Target, an SCP2 domain-containing protein from a Gammaproteobacteria bacterium: MNTLIERLNADDMLSRHGAYYTTQIAIVSGDDTTCFDIKEGKISRLDSESPDGGFSLIGSRDAWDRYCADVPPPEFNELGAMLGTGHVTVKGEMSVMQSNFMFVRRLVELWREDRIEVQRGHNK

Starting binder, a nanobody of 123 residues: QVQLQESGGGLVQAGGSLRLTCALSERNSSIYTLGWFRQPPGKEREFVASLFLFGDTTHYTDSVKGRFTISRDNAENTLYLQMNSLKTEDTAVYYCAALSASSIGDPETKWYWGQGTQVTVSS

The two are predicted to dock like this:
């Protein structure tokens, strides 16, 4: 978790796109929630299960696992595909997501990469 | 409350084309996805195509990719499905659909559906 937050704050794309973005975003994978606080593009982890004033990206564990596969199948190969097919749904302030979807997509991509890297780390 | 009405269905020979139209009677700022599903005879409703509204990203089921094109006209609040190179396997009731963000405390997010339009492809 600390490695994910450090990688998020070091990402040039998130820093550039997020300079004026202040919200909370949750990724909900079945029973597991990862909630982020974003203040002017700086990201920290929240212990909350529900974002205050932001939104949640909600999917089953199976849906997120397919997205995290080495070769994600159709409908699961990117966030827009999962939102476009309803495998991931939105709860909360959709206008907040709309205002900076490039930031949201990159955040989710880095979250995916972290989950893949953690799985590979189990082979140390 | 989103209301969806399909039109443009009918009978067509294999290899032919049809264009389906879906009129949305109310704009909802929480809608983030528009789509088309179909229900073949004796089967469950299945995904065909969708348009994710942020960046107008499109998605298609494999069996229609390259033959069907989803598009929209924001000015007329209308969704289209252009269906080319139709096959008998494309015979189904076609449904226009929309996804909208839900509020905290609301029940699960659900697709909003039109009434459907019949497409029949004869050999």
């Amino acid at each position: 978790m600390n490695t994910l937050i450090e990688r998020l704050n070091a990402d040039d794309m998130l820093s550039r796109h997020g300079a004026y973005y202040t919200t909370q975003i949750a990724i909900v994978s079945g029973d597991d929630t990862t909630c982020f606080d974003i203040k002017e593009g700086k990201i920290s982890r929240l212990d909350s299960e529900s974002p205050d004033g932001g939104f949640s990206l909600i999917g089953s564990r199976d849906a997120w696992d397919r997205y995290c596969a080495d070769v994600p199948p159709p409908e699961f190969n990117e966030l827009g595909a999962m939102l476009g097919t309803g495998h991931v749904t939105v709860k909360g302030e959709m206008s907040v997501m709309q205002s900076n979807f490039m930031f949201v997509r990159r955040l989710v991509e880095l979250w995916r990469e972290d989950r893949i890297e953690v799985q590979r780390g189990h082979n140390k | 409350q989103v209301q969806l009405q399909e039109s443009g269905g009918g009978l067509v020979q294999a290899g032919g084309s049809l264009r389906l139209t879906c009129a949305l009677s109310e704009r909802n700022s929480s809608i983030y996805t528009l789509g088309w599903f179909r229900q073949p005879p004796g089967k469950e409703r299945e995904f065909v195509a969708s348009l994710f509204l942020f960046g107008d990203t499109t998605h298609y089921t494999d069996s229609v990719k390259g033959r069907f094109t989803i598009s929209r006209d924001n000015a007329e609040n209308t969704l289209y499905l252009q269906m080319n190179s139709l096959k008998t396997e494309d015979t189904a009731v076609y449904y226009c659909a929309a996804l909208s963000a839900s509020s905290i405390g609301d029940p699960e997010t659900k697709w909003y559906w039109g009434q459907g339009t019949q497409v029949t492809v004869s050999s």

The site combined two kinds of surface. Target residues Leu83, Val90, Met94, Met97 and Phe101 formed a nonpolar patch, bordered by a helical stretch carrying Gly80, Gly84 and Thr85. Beside it, a strand from Thr89 to Lys91, continuing into Gly92, offered backbone groups for hydrogen bonding. The nanobody engaged the site with all three CDR loops and its framework residue Phe47. Numbering here is sequential along each chain and follows no antibody scheme.

All structures and binding outcomes were computed predictions, and none was measured.

## Variant 1: W111E

Trp111, in the binder's CDR3, rested against target Thr85. W111E was flagged as probably binding far more loosely than the starting design, which remained the current lead. The variant could not be placed reliably on the target. A charged carboxylate was presumably a poor substitute for the broad ring covering Thr85.

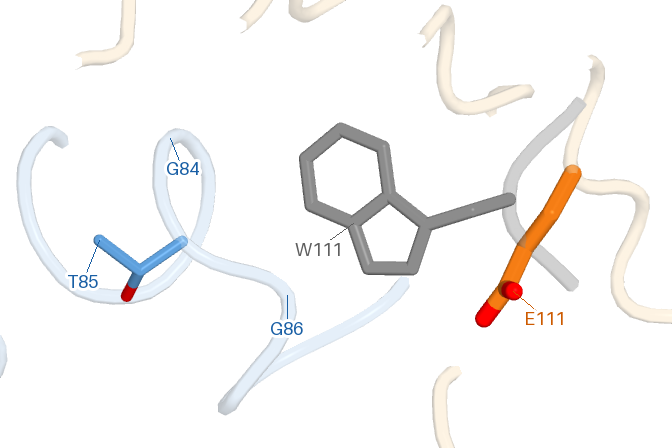
W111E overlaid on the earlier pose, with the old side chain gray, the new one orange, and target Gly84, Thr85 and Gly86 blue. Here and below, any dashes link polar atoms that lie close in one sampled model; a bond that most other predictions lack is treated as absent in the text.

## Variant 2: Y32H

Tyr32, in CDR1, lay against target Leu83, Val90 and Met94. The Y32H variant was predicted to bind much less strongly than the current lead. No dependable pose emerged. Histidine is aromatic too, but its smaller, more polar ring probably covered this nonpolar patch poorly.

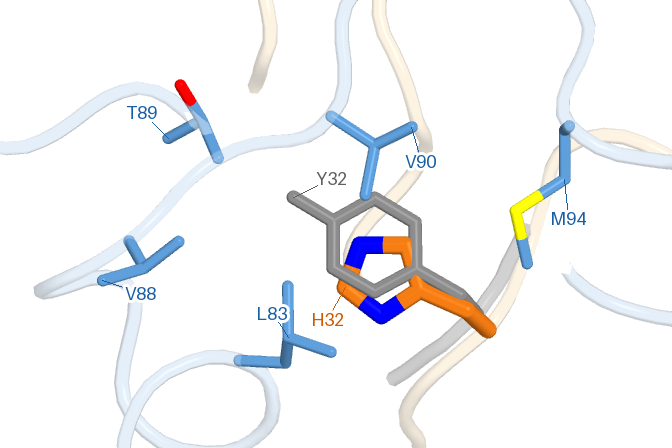
Y32H with target Leu83, Val90 and Met94.

## Variant 3: I31P/Y32R

I31P/Y32R replaced the same tyrosine along with its CDR1 neighbour Ile31, which only grazed target Met94. With these changes, predicted binding weakened sharply. The binding geometry was left uncertain. Arginine may have brought charge into the nonpolar patch, and proline may have distorted the loop, but their effects could not be separated.

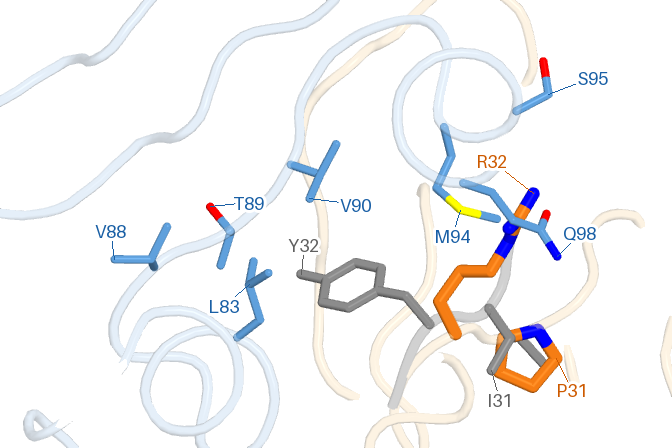
I31P/Y32R overlaid on the earlier pose, near target Leu83, Val90, Met94 and Gln98.

## Variant 4: T109A

Thr109, in CDR3, touched Thr89 on the target's strand. Once T109A was made, the starting design was outperformed in the predictions, and the variant became the current lead. Ala109 still touched Thr89, so the contacts did not explain the gain. A methyl group may have sufficed there, without the cost of taking a hydroxyl away from water.

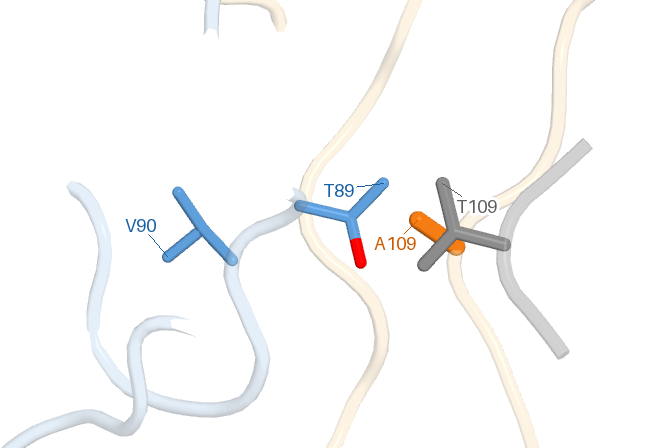
T109A beside target Thr89 and Val90.

## Variant 5: Y32Q

In the current lead, binder Tyr32 contacted target Leu83, Val90 and Met94 and also hydrogen-bonded to the Val90 backbone. When the binder acquired Y32Q, the modelled complex became far less stable, with no trustworthy pose. Glutamine can form hydrogen bonds, but it probably could not replace the ring's flat packing surface.

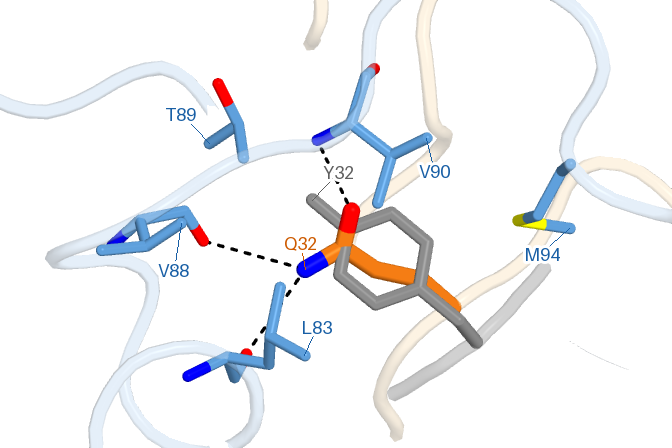
Y32Q with target Leu83, Val90 and Met94.

## Variant 6: F52L/S102A

Phe52, in CDR2, lay against target Gly80, Leu83 and Phe101, while Ser102, in CDR3, formed backbone-to-backbone hydrogen bonds with target Val90 and Gly92. The F52L/S102A variant was expected to bind on par with the current lead and was not carried forward.

Leu52 kept the same partners, and Ala102 kept the backbone bonds while adding contact with target Lys91. Binder Phe47 reached target Glu75, and binder His59 exchanged contact with Thr85 for a hydrogen bond to Glu78. Binder Ser50 lost its hydrogen bond to target Gly84 and simply leaned against it. These gains and losses plausibly cancelled.

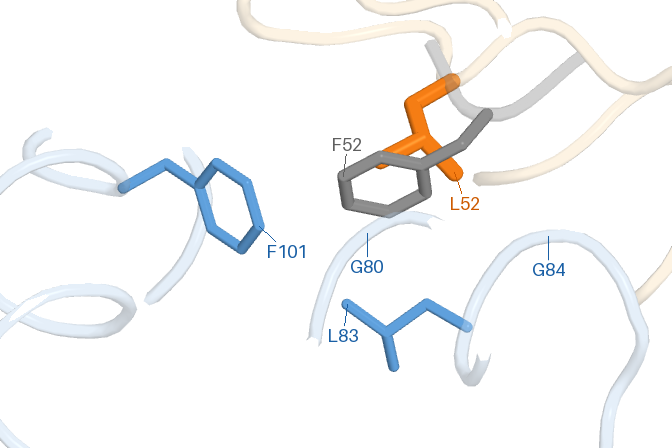
F52L with target Gly80, Leu83, Gly84 and Phe101.

## Variant 7: F54S/S102V

Phe54, in CDR2, sat among target Met94, Met97, Gln98 and Phe101, and binder Ser102 paired with the target backbone. F54S/S102V registered as probably far looser than the current lead. Its placement was unreliable. Serine would have given up much nonpolar surface, and branched valine might have crowded the backbone pairing; either or both could have been responsible.

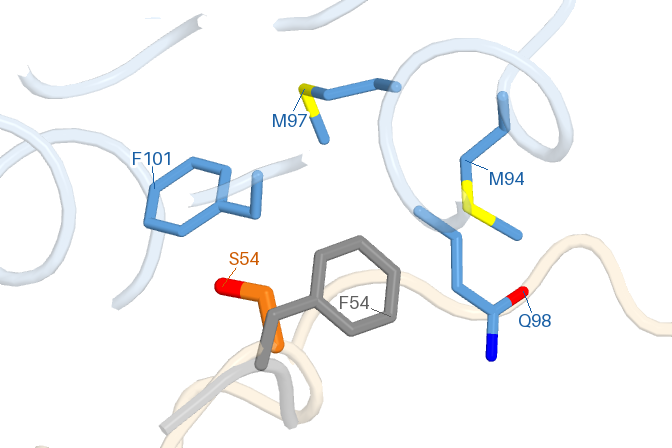
F54S overlaid on the earlier pose, with target Met94, Met97, Gln98 and Phe101.

## Variant 8: Y32R/P107V

Y32R/P107V altered binder Tyr32, on the nonpolar patch, and CDR3 Pro107, whose backbone hydrogen-bonded to target Lys91. The variant was computed to bind much less strongly than the current lead, and no convincing pose was found. Losing proline may have loosened CDR3. Arginine was never tried alone, although the result matched every other loss of Tyr32.

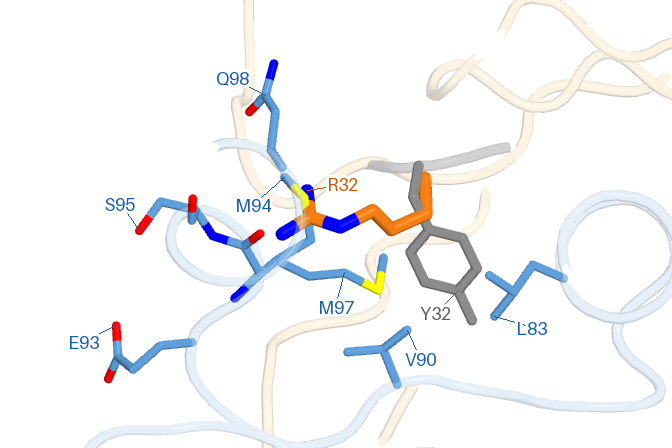
Y32R overlaid on the earlier pose, with target Leu83, Val90, Glu93 and Met94.

## Variant 9: T57N/H59D

In CDR2, Thr57 brushed target Glu78 and Gly80, and His59 rested on target Thr85. With T57N/H59D, predicted binding fell steeply. New contacts could not be assigned reliably. Asp59 may have been repelled by the nearby target residues Glu75 and Glu78, though a contribution from Asn57 could not be excluded.

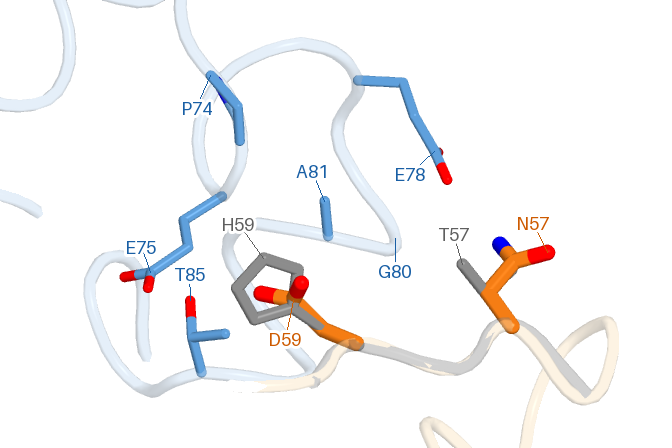
T57N/H59D overlaid on the earlier pose, with target Glu75, Glu78, Gly80 and Thr85.

## Variant 10: F52N

Binder Phe52 covered target Gly80, Leu83 and Phe101. After F52N, the current lead remained the better predicted binder by a wide margin. The variant had no well-defined pose. Leucine, similar in size to asparagine, had been tolerated alongside S102A, which suggested that this position needed nonpolar character more than an aromatic ring.

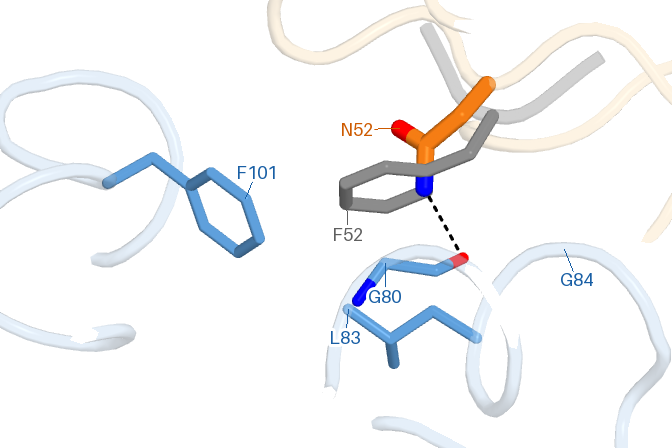
F52N with target Gly80, Leu83, Gly84 and Phe101.

## Variant 11: S102N

Binder Ser102 held target Val90 and Gly92 through its backbone. On acquiring S102N, the binder formed a complex predicted to be far less stable. Asn102 nevertheless retained those hydrogen bonds, so the contacts left the loss unexplained. A larger polar side chain may have been hard to accommodate where the two backbones ran close together.

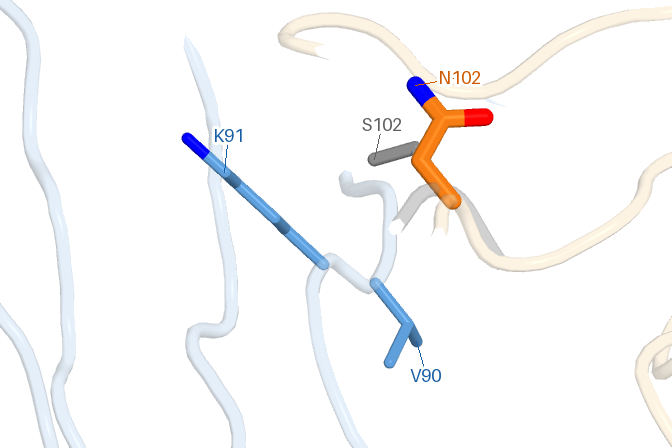
S102N beside target Val90 and Lys91.

## Variant 12: F52L/W111T

In the current lead, binder Phe52 met target Gly80, Leu83 and Phe101, while binder Trp111 only skimmed Gly84, Thr85 and Gly86. The F52L/W111T variant was expected to bind more weakly than that lead.

Thr111 made no lasting contact, and Leu52 retained only Gly80. Binder Phe54 lost target Met94, and binder His59 lost Thr85. New contacts from binder Phe47, Ser50 and His59, to target Glu75, Gly84 and Glu78 respectively, apparently did not compensate. Shrinking two aromatic residues together may have loosened the nonpolar packing.

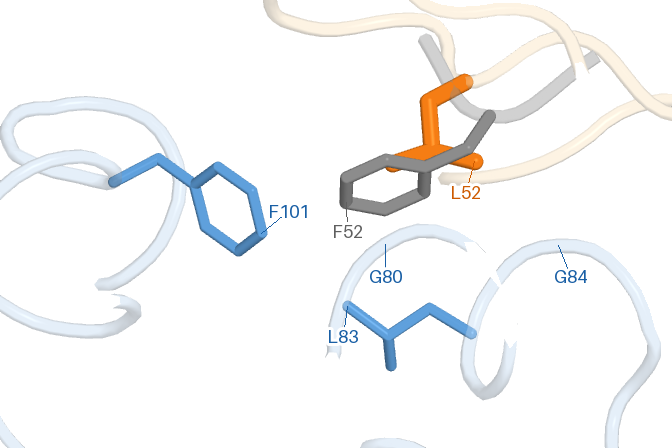
F52L with target Gly80, Leu83, Gly84 and Phe101.

## Variant 13: G55D/D106E

Gly55, in CDR2, had no consistent target contact, and Asp106, in CDR3, made a backbone hydrogen bond to target Lys91. G55D/D106E was flagged as probably tighter than the current lead, and both changes were carried forward with T109A.

Asp55 formed a salt bridge with target Arg105, Glu106 preserved the bond to Lys91, and binder Phe52 gained contact with target Gly84. The new charge pair was a plausible source of the gain, but neither change was tested alone.

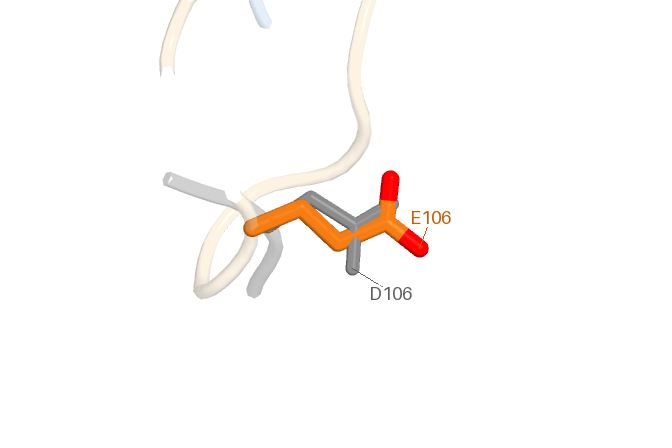
D106E, with no target residue close enough to be drawn.

## Variant 14: F52L/S102A

F52L/S102A was now applied to a lead in which binder Phe52 touched target Gly80, Leu83, Gly84 and Phe101, and binder Ser102 still paired with Val90 and Gly92. The variant was predicted to bind more strongly and became the current lead.

Leu52 kept Leu83 and Phe101, while Ala102 kept the backbone bonds and added contact with Lys91. Binder Asp55 settled against target Phe101, and binder Phe47 reached Glu75. Binder Ser50 again traded its hydrogen bond to Gly84 for packing, and binder His59 left Gly84 and Thr85. Because the same pair had been neutral before G55D/D106E, its benefit appeared to depend on that background. Perhaps the smaller leucine let Asp55 approach Phe101.

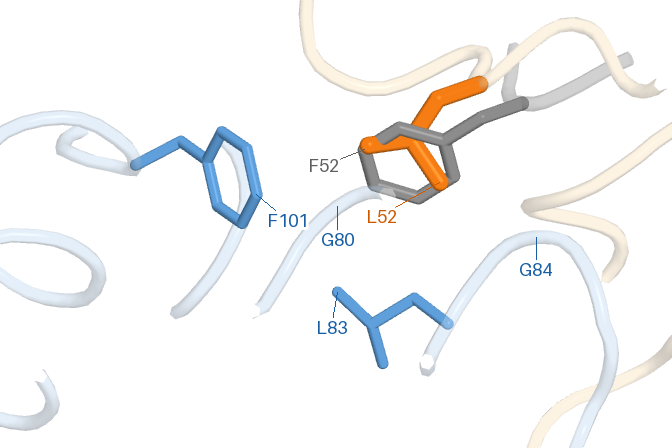
F52L with target Gly80, Leu83, Gly84 and Phe101.

## Variant 15: T33Y

Thr33, in CDR1, hydrogen-bonded to the backbone of target Leu83 and sat against Gly84. With T33Y, predicted binding weakened greatly, and the current lead stood. No reliable pose was obtained. Tyrosine was probably too bulky for so close an approach, with its hydroxyl too far out to reproduce the bond.

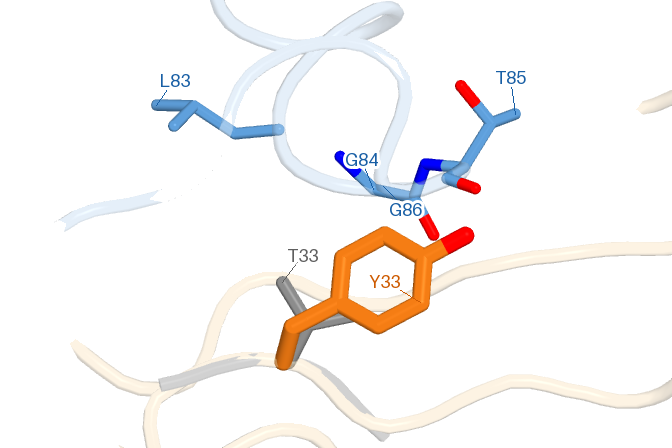
T33Y with target Leu83, Gly84, Thr85 and Gly86.

## The final design

The best design was variant 14, carrying F52L/G55D/S102A/D106E/T109A: QVQLQESGGGLVQAGGSLRLTCALSERNSSIYTLGWFRQPPGKEREFVASLLLFDDTTHYTDSVKGRFTISRDNAENTLYLQMNSLKTEDTAVYYCAALSAASIGEPEAKWYWGQGTQVTVSS

It was predicted to bind far better than the starting nanobody, and its interface was modelled with confidence.

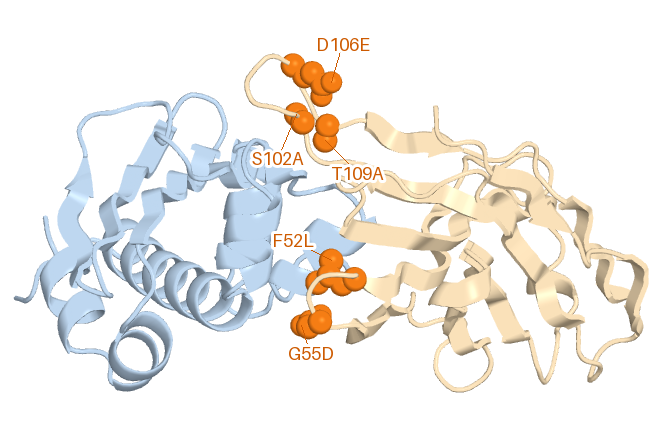
The final complex, with the target pale blue, the binder pale orange, and side chains that differ from the start as orange spheres.

## What the target wanted from a binder

The predictions favored nonpolar coverage of target Leu83, Val90, Met94, Met97 and Phe101. Binder Tyr32 supplied a ring and a hydrogen bond, and every variant lacking it fared far worse. Position 52 accepted phenylalanine or, in suitable company, leucine. Phe54 made broad contact, although its importance was never tested alone.

They also favored small side chains where the binder approached the target's backbone: threonine at 33, alanine or serine at 102, and alanine at 109. Around this core, the best design retained His59 near target Glu78 and Trp111 on target Thr85. The binder's Asp55 and Glu106 helped as a pair, though the salt bridge to Arg105 was not among the final model's main contacts.

The predictions disfavored histidine, glutamine or arginine at binder position 32, asparagine at 52, added bulk at 33 or 102, and glutamate at 111. On the weaker evidence of paired changes, they also argued against shrinking Phe54 or Trp111 and against placing an acid at 59, near the target's glutamates.